# Minibinder mutations against a Nonomuraea SDR oxidoreductase

The target was an NAD(P)-dependent oxidoreductase of the short-chain dehydrogenase/reductase (SDR) family from Nonomuraea. Its site consisted mostly of loops, mixing arginines with glycines and hydrophobic side chains.

Target sequence: MRRTALVTGAGRGIGKAVCEALAGLGHRVIAAGRDERGVQRVAAACGDGALAVELDITDGASVRRCFEQVKAVDILVNNAGVLLDGGTSPASVPLELVERHLQVNTLGAWRMSQAFLPGMLARGWGRIVMVSSGAGAFSNGLFAGAPAYAVSKVALNAVTVLLAAEARDRGVLVNAVNPGRVRTRMYPDAEQTPQDAATDVVWAATLPDDGPTGVFLRSRRKIPW

Starting binder: MTKEEEKLKRFEKIRQAALKYLKNQLRNSDSPEDKKRAAEAALDFFSEMIQLLEDSEDDDDTY

Predicted starting complex, target first:
């Protein structure tokens, strides 16, 4: 069944690959992000009916404009995020940097979910995927080497659980995904291309009605929080 | 400092942060399985931080 999917942070990397994979499955793709030219290029590559939306997820007015433009979304992929505090310490990380990570990585995804979840519930079908991280997993002991990032992903995982509970038995699945290790120029030995990682995100975004909800996923398996 | 020098400095901080995490987890590990899990998590963190460093190469703000 053809669905409408909105992806944040869609102009490059995993977000771009997710858009392309969803389009390859025949879904209508809305590529959203702050980089207007980047999301326009991605939408152009995603075929007929794809749309580019300039979107700042930290700005409530920007999110409202996005909602008014697109109205109904069946699949929401909250991929936008930042990591700006690598190599800092919990004891001394500037709290304005912590606040910045919370605004983007936690509240941005939550704001987008608040905009689109009511419609999904009313239609009785939806998928919300939070692109999260093992850095925020208590089972990994939290990653103190990027404390603002880690805390923001703990909070995103909590939001995932809370939204899933609200949506339970109402046809909407809400999950967090750890995309795993992704190959880059500086780390070419990583196990996955961006396209490989996008496959796992898209799997979570296209789960059947009896699929998991309120869980943390990696490589298509439930992992501990 | 040039952009290249700044990127190298950030890369080194990322590498040291991942190594520090691994060292602390290994100090607290009781079994080969715990040590493997710690190594895998350290690699995950390194990979993720490097990916975000590279994604920001053309922009100051990447979301």
């Amino acid at each position: 069944m053809r669905r409408t999917a909105l992806v944040t942070g869609a102009g490059r990397g995993i977000g771009k690959a997710v858009c392309e994979a969803l389009a390859g499955l025949g879904h209508r793709v809305i590529a959203a992000g702050r980089d207007e030219r980047g999301v326009q290029r991605v939408a152009a590559a995603c075929g007929d009916g794809a749309l580019a939306v300039e979107l700042d997820i930290t700005d409530g007015a920007s999110v409202r404009r996005c909602f008014e433009q697109v109205k109904a979304v069946d699949i929401l992929v909250n991929n936008a995020g930042v990591l700006l505090d690598g190599g800092t310490s919990p004891a001394s990380v500037p709290l304005e940097l912590v606040e910045r990570h919370l605004q983007v990585n936690t509240l941005g995804a939550w704001r987008m979910s608040q905009a689109f979840l009511p419609g999904m519930l009313a239609r009785g079908w939806g998928r919300i995927v939070m692109v999260s991280s093992g850095a925020g997993a208590f089972s990994n002991g939290l990653f103190a080497g990027a404390p603002a990032y880690a805390v923001s992903k703990v909070a995103l995982n909590a939001v995932t659980v809370l939204l899933a509970a609200e949506a339970r038995d109402r046809g909407v699945l809400v999950n967090a995904v750890n995309p795993g290790r992704v190959r880059t120029r500086m780390y070419p030995d990583a196990e996955q291309t961006p396209q490989d990682a996008a496959t796992d995100v898209v799997w979570a975004a296209t789960l059947p009605d009896d699929g998991p909800t309120g869980v943390f996923l990696r490589s298509r398996r439930k992992i501990p929080w | 400092m040039t952009k290249e020098e700044e990127k190298l400095k950030r890369f080194e901080k990322i590498r040291q942060a991942a190594l520090k995490y691994l060292k602390n987890q290994l100090r607290n590990s009781d079994s080969p399985e715990d040590k493997k899990r710690a190594a895998e998590a350290a690699l995950d963190f390194f990979s993720e931080m490097i990916q975000l460093l590279e994604d920001s190469e053309d922009d100051d703000d990447t979301y």

The 63-residue binder met the site with two helices and an acidic tail. Each design was made from the reference, meaning the best design so far, and compared with it. All structures and outcomes here were computed rather than measured, so real binding may differ.

## Helix 2 and the tail

E57W/T62E replaced a helix 2 glutamate paired with target R185 and a tail threonine resting on target R12. Predicted binding was essentially unchanged. W57 lay against target M186, perhaps offsetting the lost salt bridge, while E62 only grazed target R34 and R100.

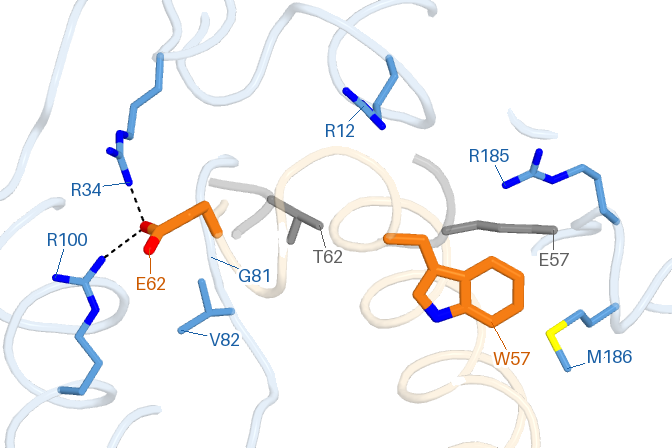
E57W/T62E near target R12, R34, R185 and M186, with old side chains in gray, new ones in orange and target residues in blue. Here and below, any dashes link polar atoms that lie close in one sampled model; a bond that most other predictions lack is treated as absent in the text.

In A18S/L43E/E48T, the original alanine had brushed target F143, the leucine had leaned on target R181, and the glutamate had hydrogen-bonded to target S133 and Y149. The design was predicted to bind worse and could not be placed reliably. Threonine may have been too short to keep those hydrogen bonds, although its effect was not isolated.

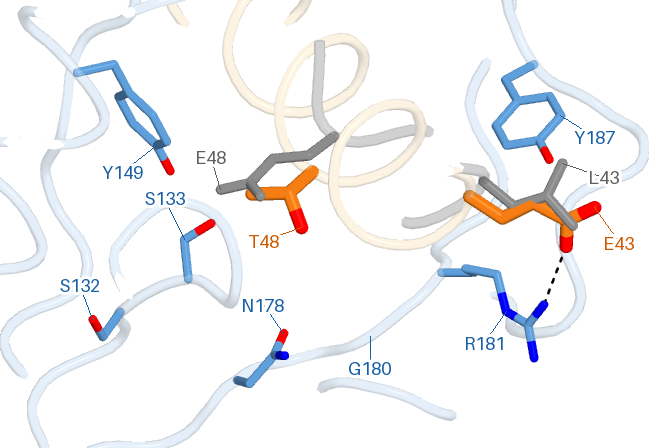
L43E and E48T with target S133, Y149 and R181.

Q25V/M49F/Y63E altered a glutamine near target N140, a methionine against target L83 and F143, and the terminal tyrosine, which sat among target R34, V82 and V104 and hydrogen-bonded to target D56. Computed binding went down. The binder shifted, V25 and E63 held no lasting contacts, and F49 kept only target L83. A rigid ring may have fitted less well than flexible methionine.

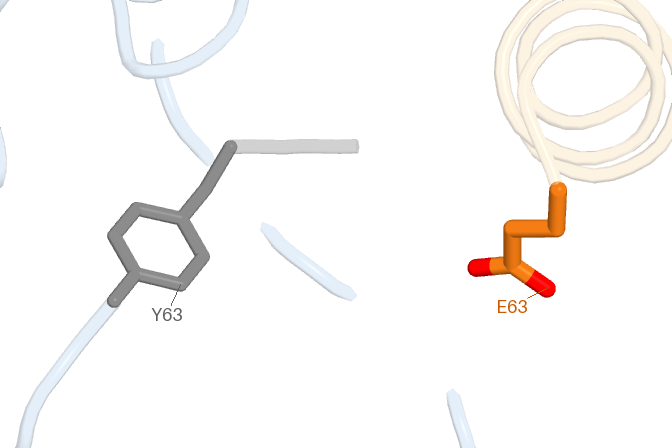
Y63E, with the old binder overlaid on the new pose and no target residue close enough to draw.

M49Y/Q51K/D61E changed the same methionine, a glutamine lying on target V182 and T184, and an aspartate salt-bridged to target R34. Predicted binding was weaker. With no dependable pose, the cause stayed uncertain; bulk at binder position 49 or a lysine entering an arginine-rich site could have contributed.

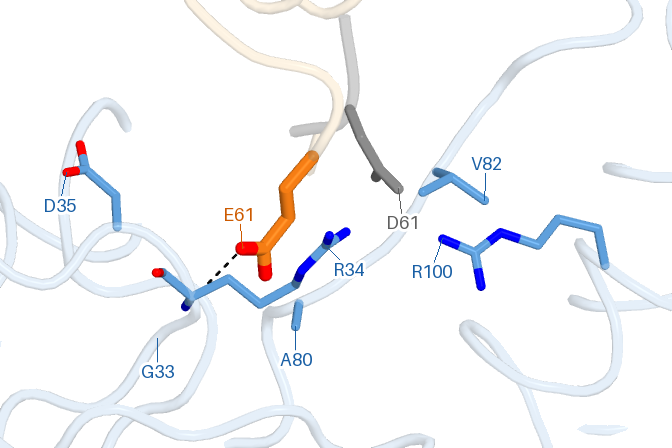
D61E beside target R34, D35 and R100.

L52Y/D55E enlarged two helix 2 residues: a leucine touching target L83 and Y149, and an aspartate that lay against target R12 and hydrogen-bonded to it through the binder backbone. Predicted binding was much stronger, and this design became the reference. Y52 kept the leucine's partners and added target G81 and V82, while E55 stayed on target R12 without the hydrogen bond. Broader coverage of the loop by the ring was a plausible reason, though the two mutations were never separated.

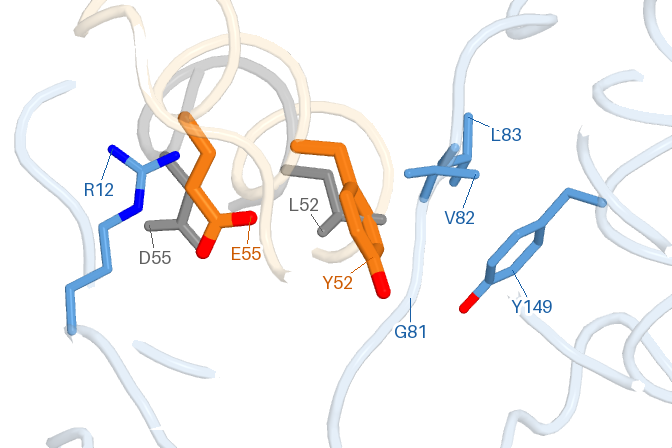
L52Y/D55E with target R12, G81, V82, L83 and Y149.

## Both helices and the surrounding target loops

A17F/E55W/D60K replaced an alanine skimming target G87, F143 and G145, the glutamate on target R12, and a tail aspartate with no regular partner. The combination was computed to be unfavorable. F17 settled on target G87, W55 remained on target R12, and K60 found no partner. Binder K13 lost its contact with target G87, suggesting that the new phenyl ring crowded it out.

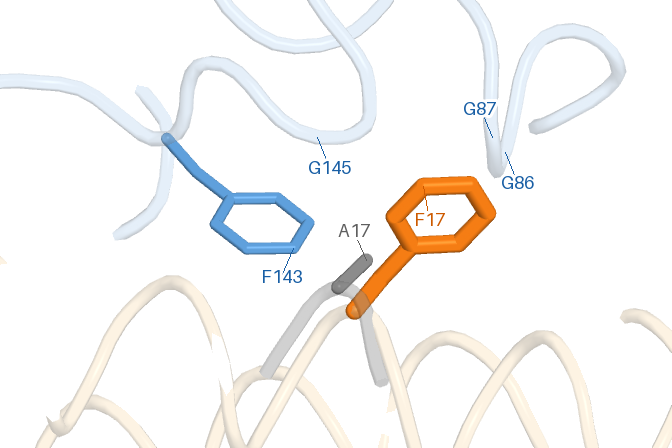
A17F near target G86, G87, F143 and G145.

E48Y/E54Q/Y63F changed three hydrogen-bonding residues. Binder E48 had engaged target S133 and Y149, E54 had engaged target T184 and the backbone of target R185 and M186, and Y63 had engaged target R34. Computed binding went down sharply, and no reliable pose emerged. Backbone NH groups suit a carboxylate, so neutralizing E54 may have hurt, as may forcing a ring into position 48.

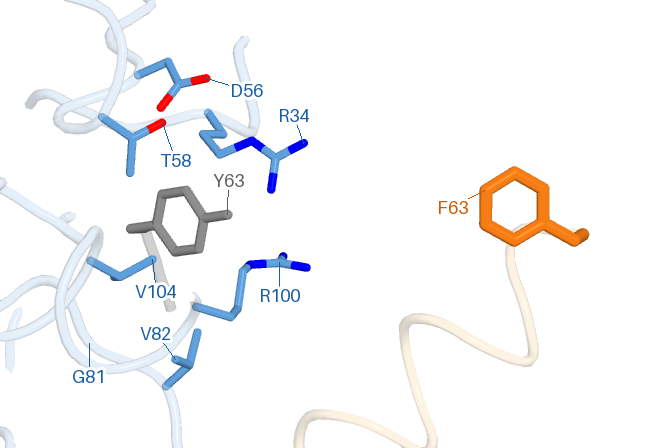
Y63F, overlaid on the earlier design's pose, with target R34, D56, V82 and V104.

Before A41L/F45I/S47D, the alanine had just reached target N140, and the phenylalanine had covered target G134, A135, N140 and F143. The serine had touched target R181 and Y187 and hydrogen-bonded to the target V182 backbone. This design was predicted to bind far worse. L41 met target N140, while I45 retained only target A135 and F143. D47 formed a salt bridge with target R181 as binder E40 lost its bonds to that arginine. Competition between the acids, or loss of the flat ring at position 45, might have been responsible.

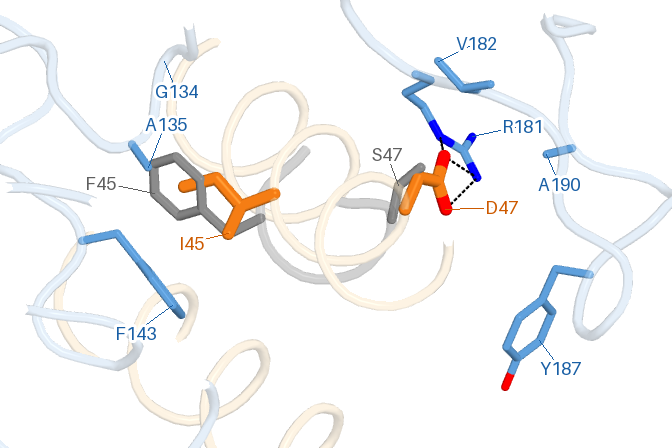
F45I and S47D with target A135, F143, R181, V182 and Y187.

F11Y/D61E modified a phenylalanine at the edge of target M186 and the aspartate paired with target R34. Predicted binding stayed about level. Y11 pressed more fully on target M186, whereas E61 lost the salt bridge and approached the like-charged target D35, so a gain and a loss may have cancelled.

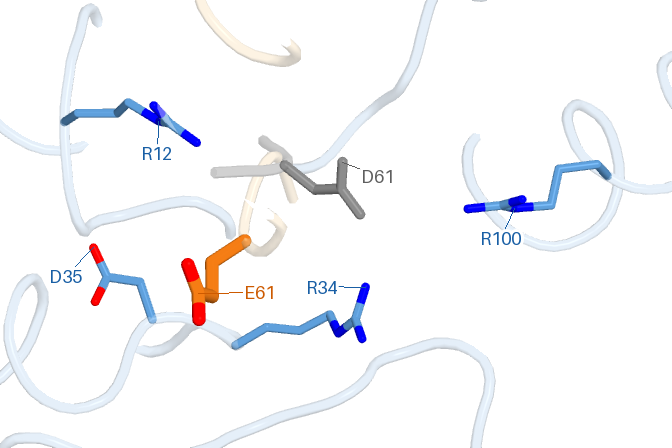
D61E among target R12, R34, D35 and R100.

K13R/S47A/Y63M exchanged the lysine on target G87, the serine bonded to target V182, and the tyrosine against target R34, A80, V82 and V104. There was no clear change in computed binding. R13 added a hydrogen bond to the target G86 backbone, A47 still touched target R181 and Y187, and M63 disengaged. Either the serine's hydrogen bond and the tyrosine's contacts were dispensable, or the arginine compensated.

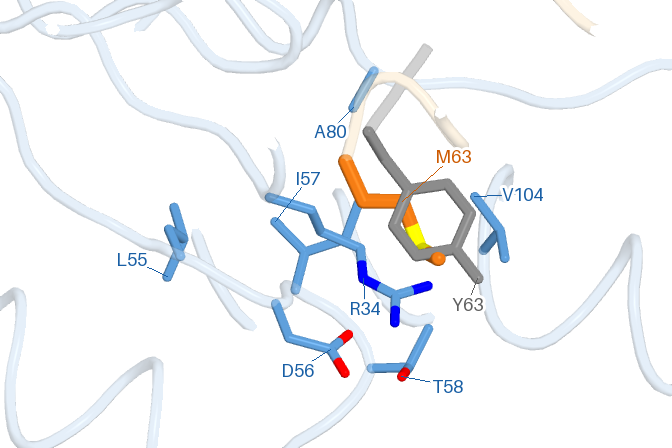
Y63M with target R34, D56, A80 and V104.

A18R/L53R/D58E replaced the alanine near target F143, a leucine on target M186, and an aspartate bridging target R12 and R185. Predicted binding was greatly reduced. No trustworthy pose was available to explain this, but long, charged arginines probably suited the two hydrophobic partners poorly.

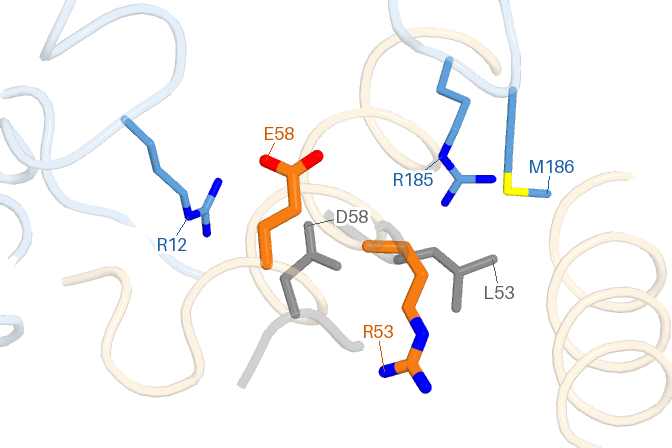
L53R and D58E with target R12, R185 and M186.

## Around target F143 and M186

A17G/A18M changed neighboring helix 1 alanines, both in light contact with target F143, the first also with target G87 and G145. The pair was computed to be unfavorable. Both new residues merely grazed target F143, and binder A41 gained contact with target N140. The contacts explained little, though glycine may have destabilized the helix.

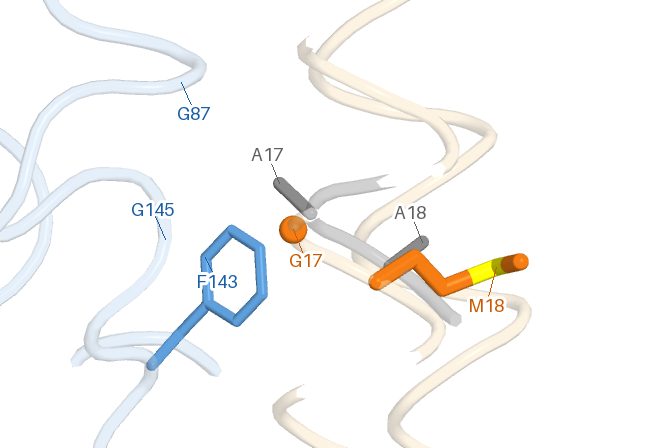
A17G/A18M near target G87, F143 and G145.

F45L/E54L put leucines in place of the ring spanning target G134, A135, N140 and F143 and the glutamate bonded to the target T184–M186 loop. Predicted binding was far weaker. L45 kept target A135 and F143, but L54 came away from the target, and binder K7, K13 and E40 also lost contacts. Leucine's inability to replace the glutamate's hydrogen bonds was a likely contributor.

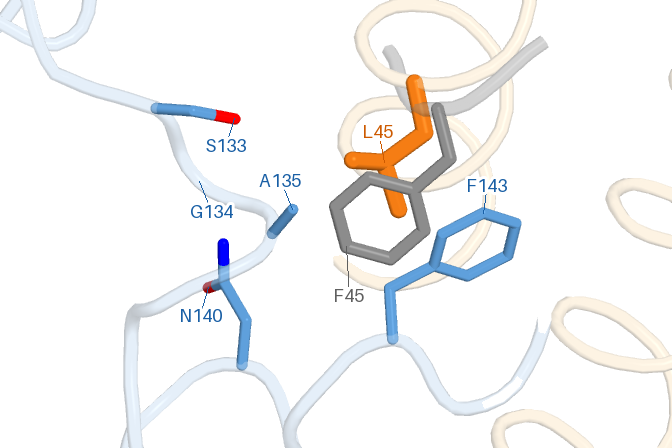
F45L with target G134, A135, N140 and F143.

I14Y/F45H/I50V changed that same phenylalanine and two isoleucines, which lay on target G86 and M186 respectively. Computed binding went up, making this the reference, with Y52 and E55 retained. Y14 and V50 kept their predecessors' partners, and binder F11 closed onto target M186. H45 touched only target A135 and F143, as isoleucine and leucine had, so its contacts did not explain the gain. A flat ring may have mattered there, but no single mutation could be credited.

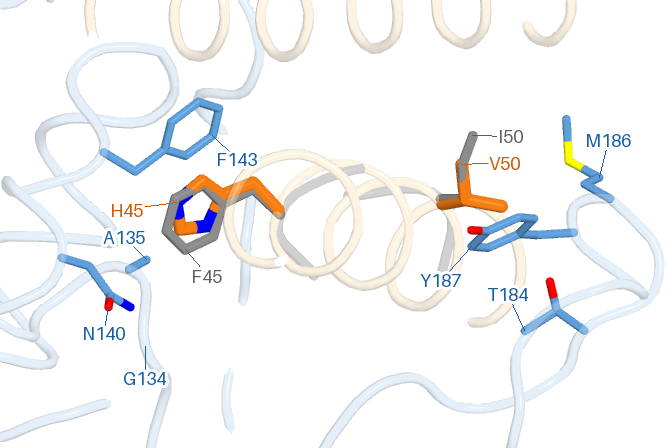
F45H and I50V with target A135, F143, M186 and Y187.

K7E/A41L/D61E replaced a lysine close to the like-charged target R185, the alanine bordering target N140, and the aspartate resting on target R34. Predicted binding was about the same, so the reference stood. E7 paired with target R185 and touched target M186, while L41 and binder R37 engaged target N140. E61 left target R34 and only skimmed target R100. The added contacts may have been too peripheral to matter.

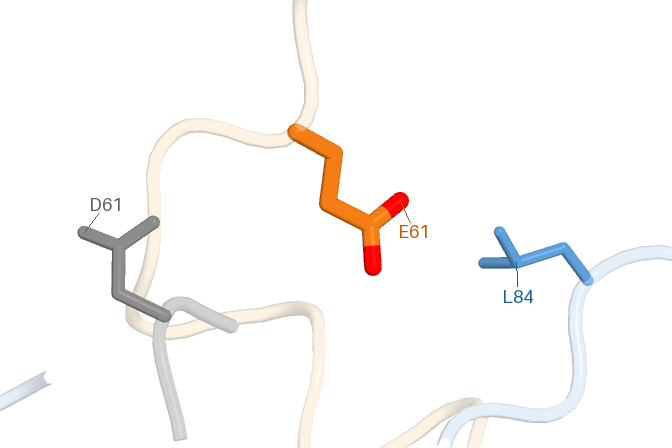
D61E, with the old binder overlaid on the new pose and target L84 drawn.

## The whole interface

The best design carried I14Y/F45H/I50V/L52Y/D55E. It was predicted to bind far better than the starting binder, with a confidently modelled interface.

Final binder: MTKEEEKLKRFEKYRQAALKYLKNQLRNSDSPEDKKRAAEAALDHFSEMVQYLEESEDDDDTY

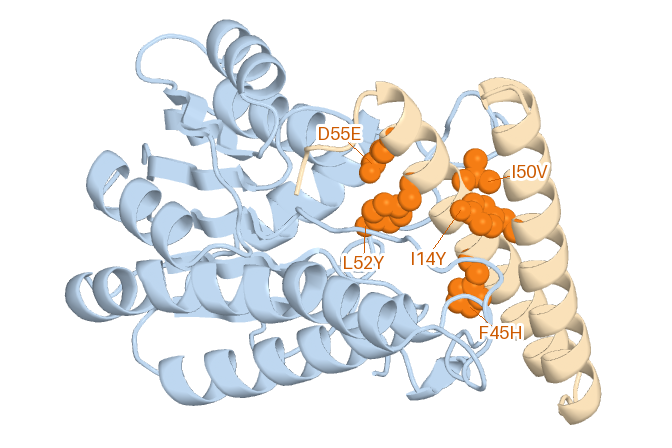
The final complex, with the target in pale blue, the binder in pale orange and side chains that differ from the start as orange spheres.

The predictions favored an interface carried by binder helix 2. Its polar anchors appeared to be E48, facing target S133 and Y149, and E54, facing the backbone of target R185 and M186. Around them, the favored side chains were tyrosine at 52 over target G81–L83, glutamate at 55 on target R12, a flat ring at 45 and methionine at 49 by target F143, and aliphatic residues at 50 and 53 on target M186. Binder acids at 40 and 44 complemented target R181.

Binder positions 57 and 61–63 tolerated some substitutions. Judging from combined mutations, the predictions argued against replacing E48 or E54, and against aliphatic residues at 45, aspartate at 47, aromatics at 49, arginine at 53 and changes to the alanines at 17 and 18.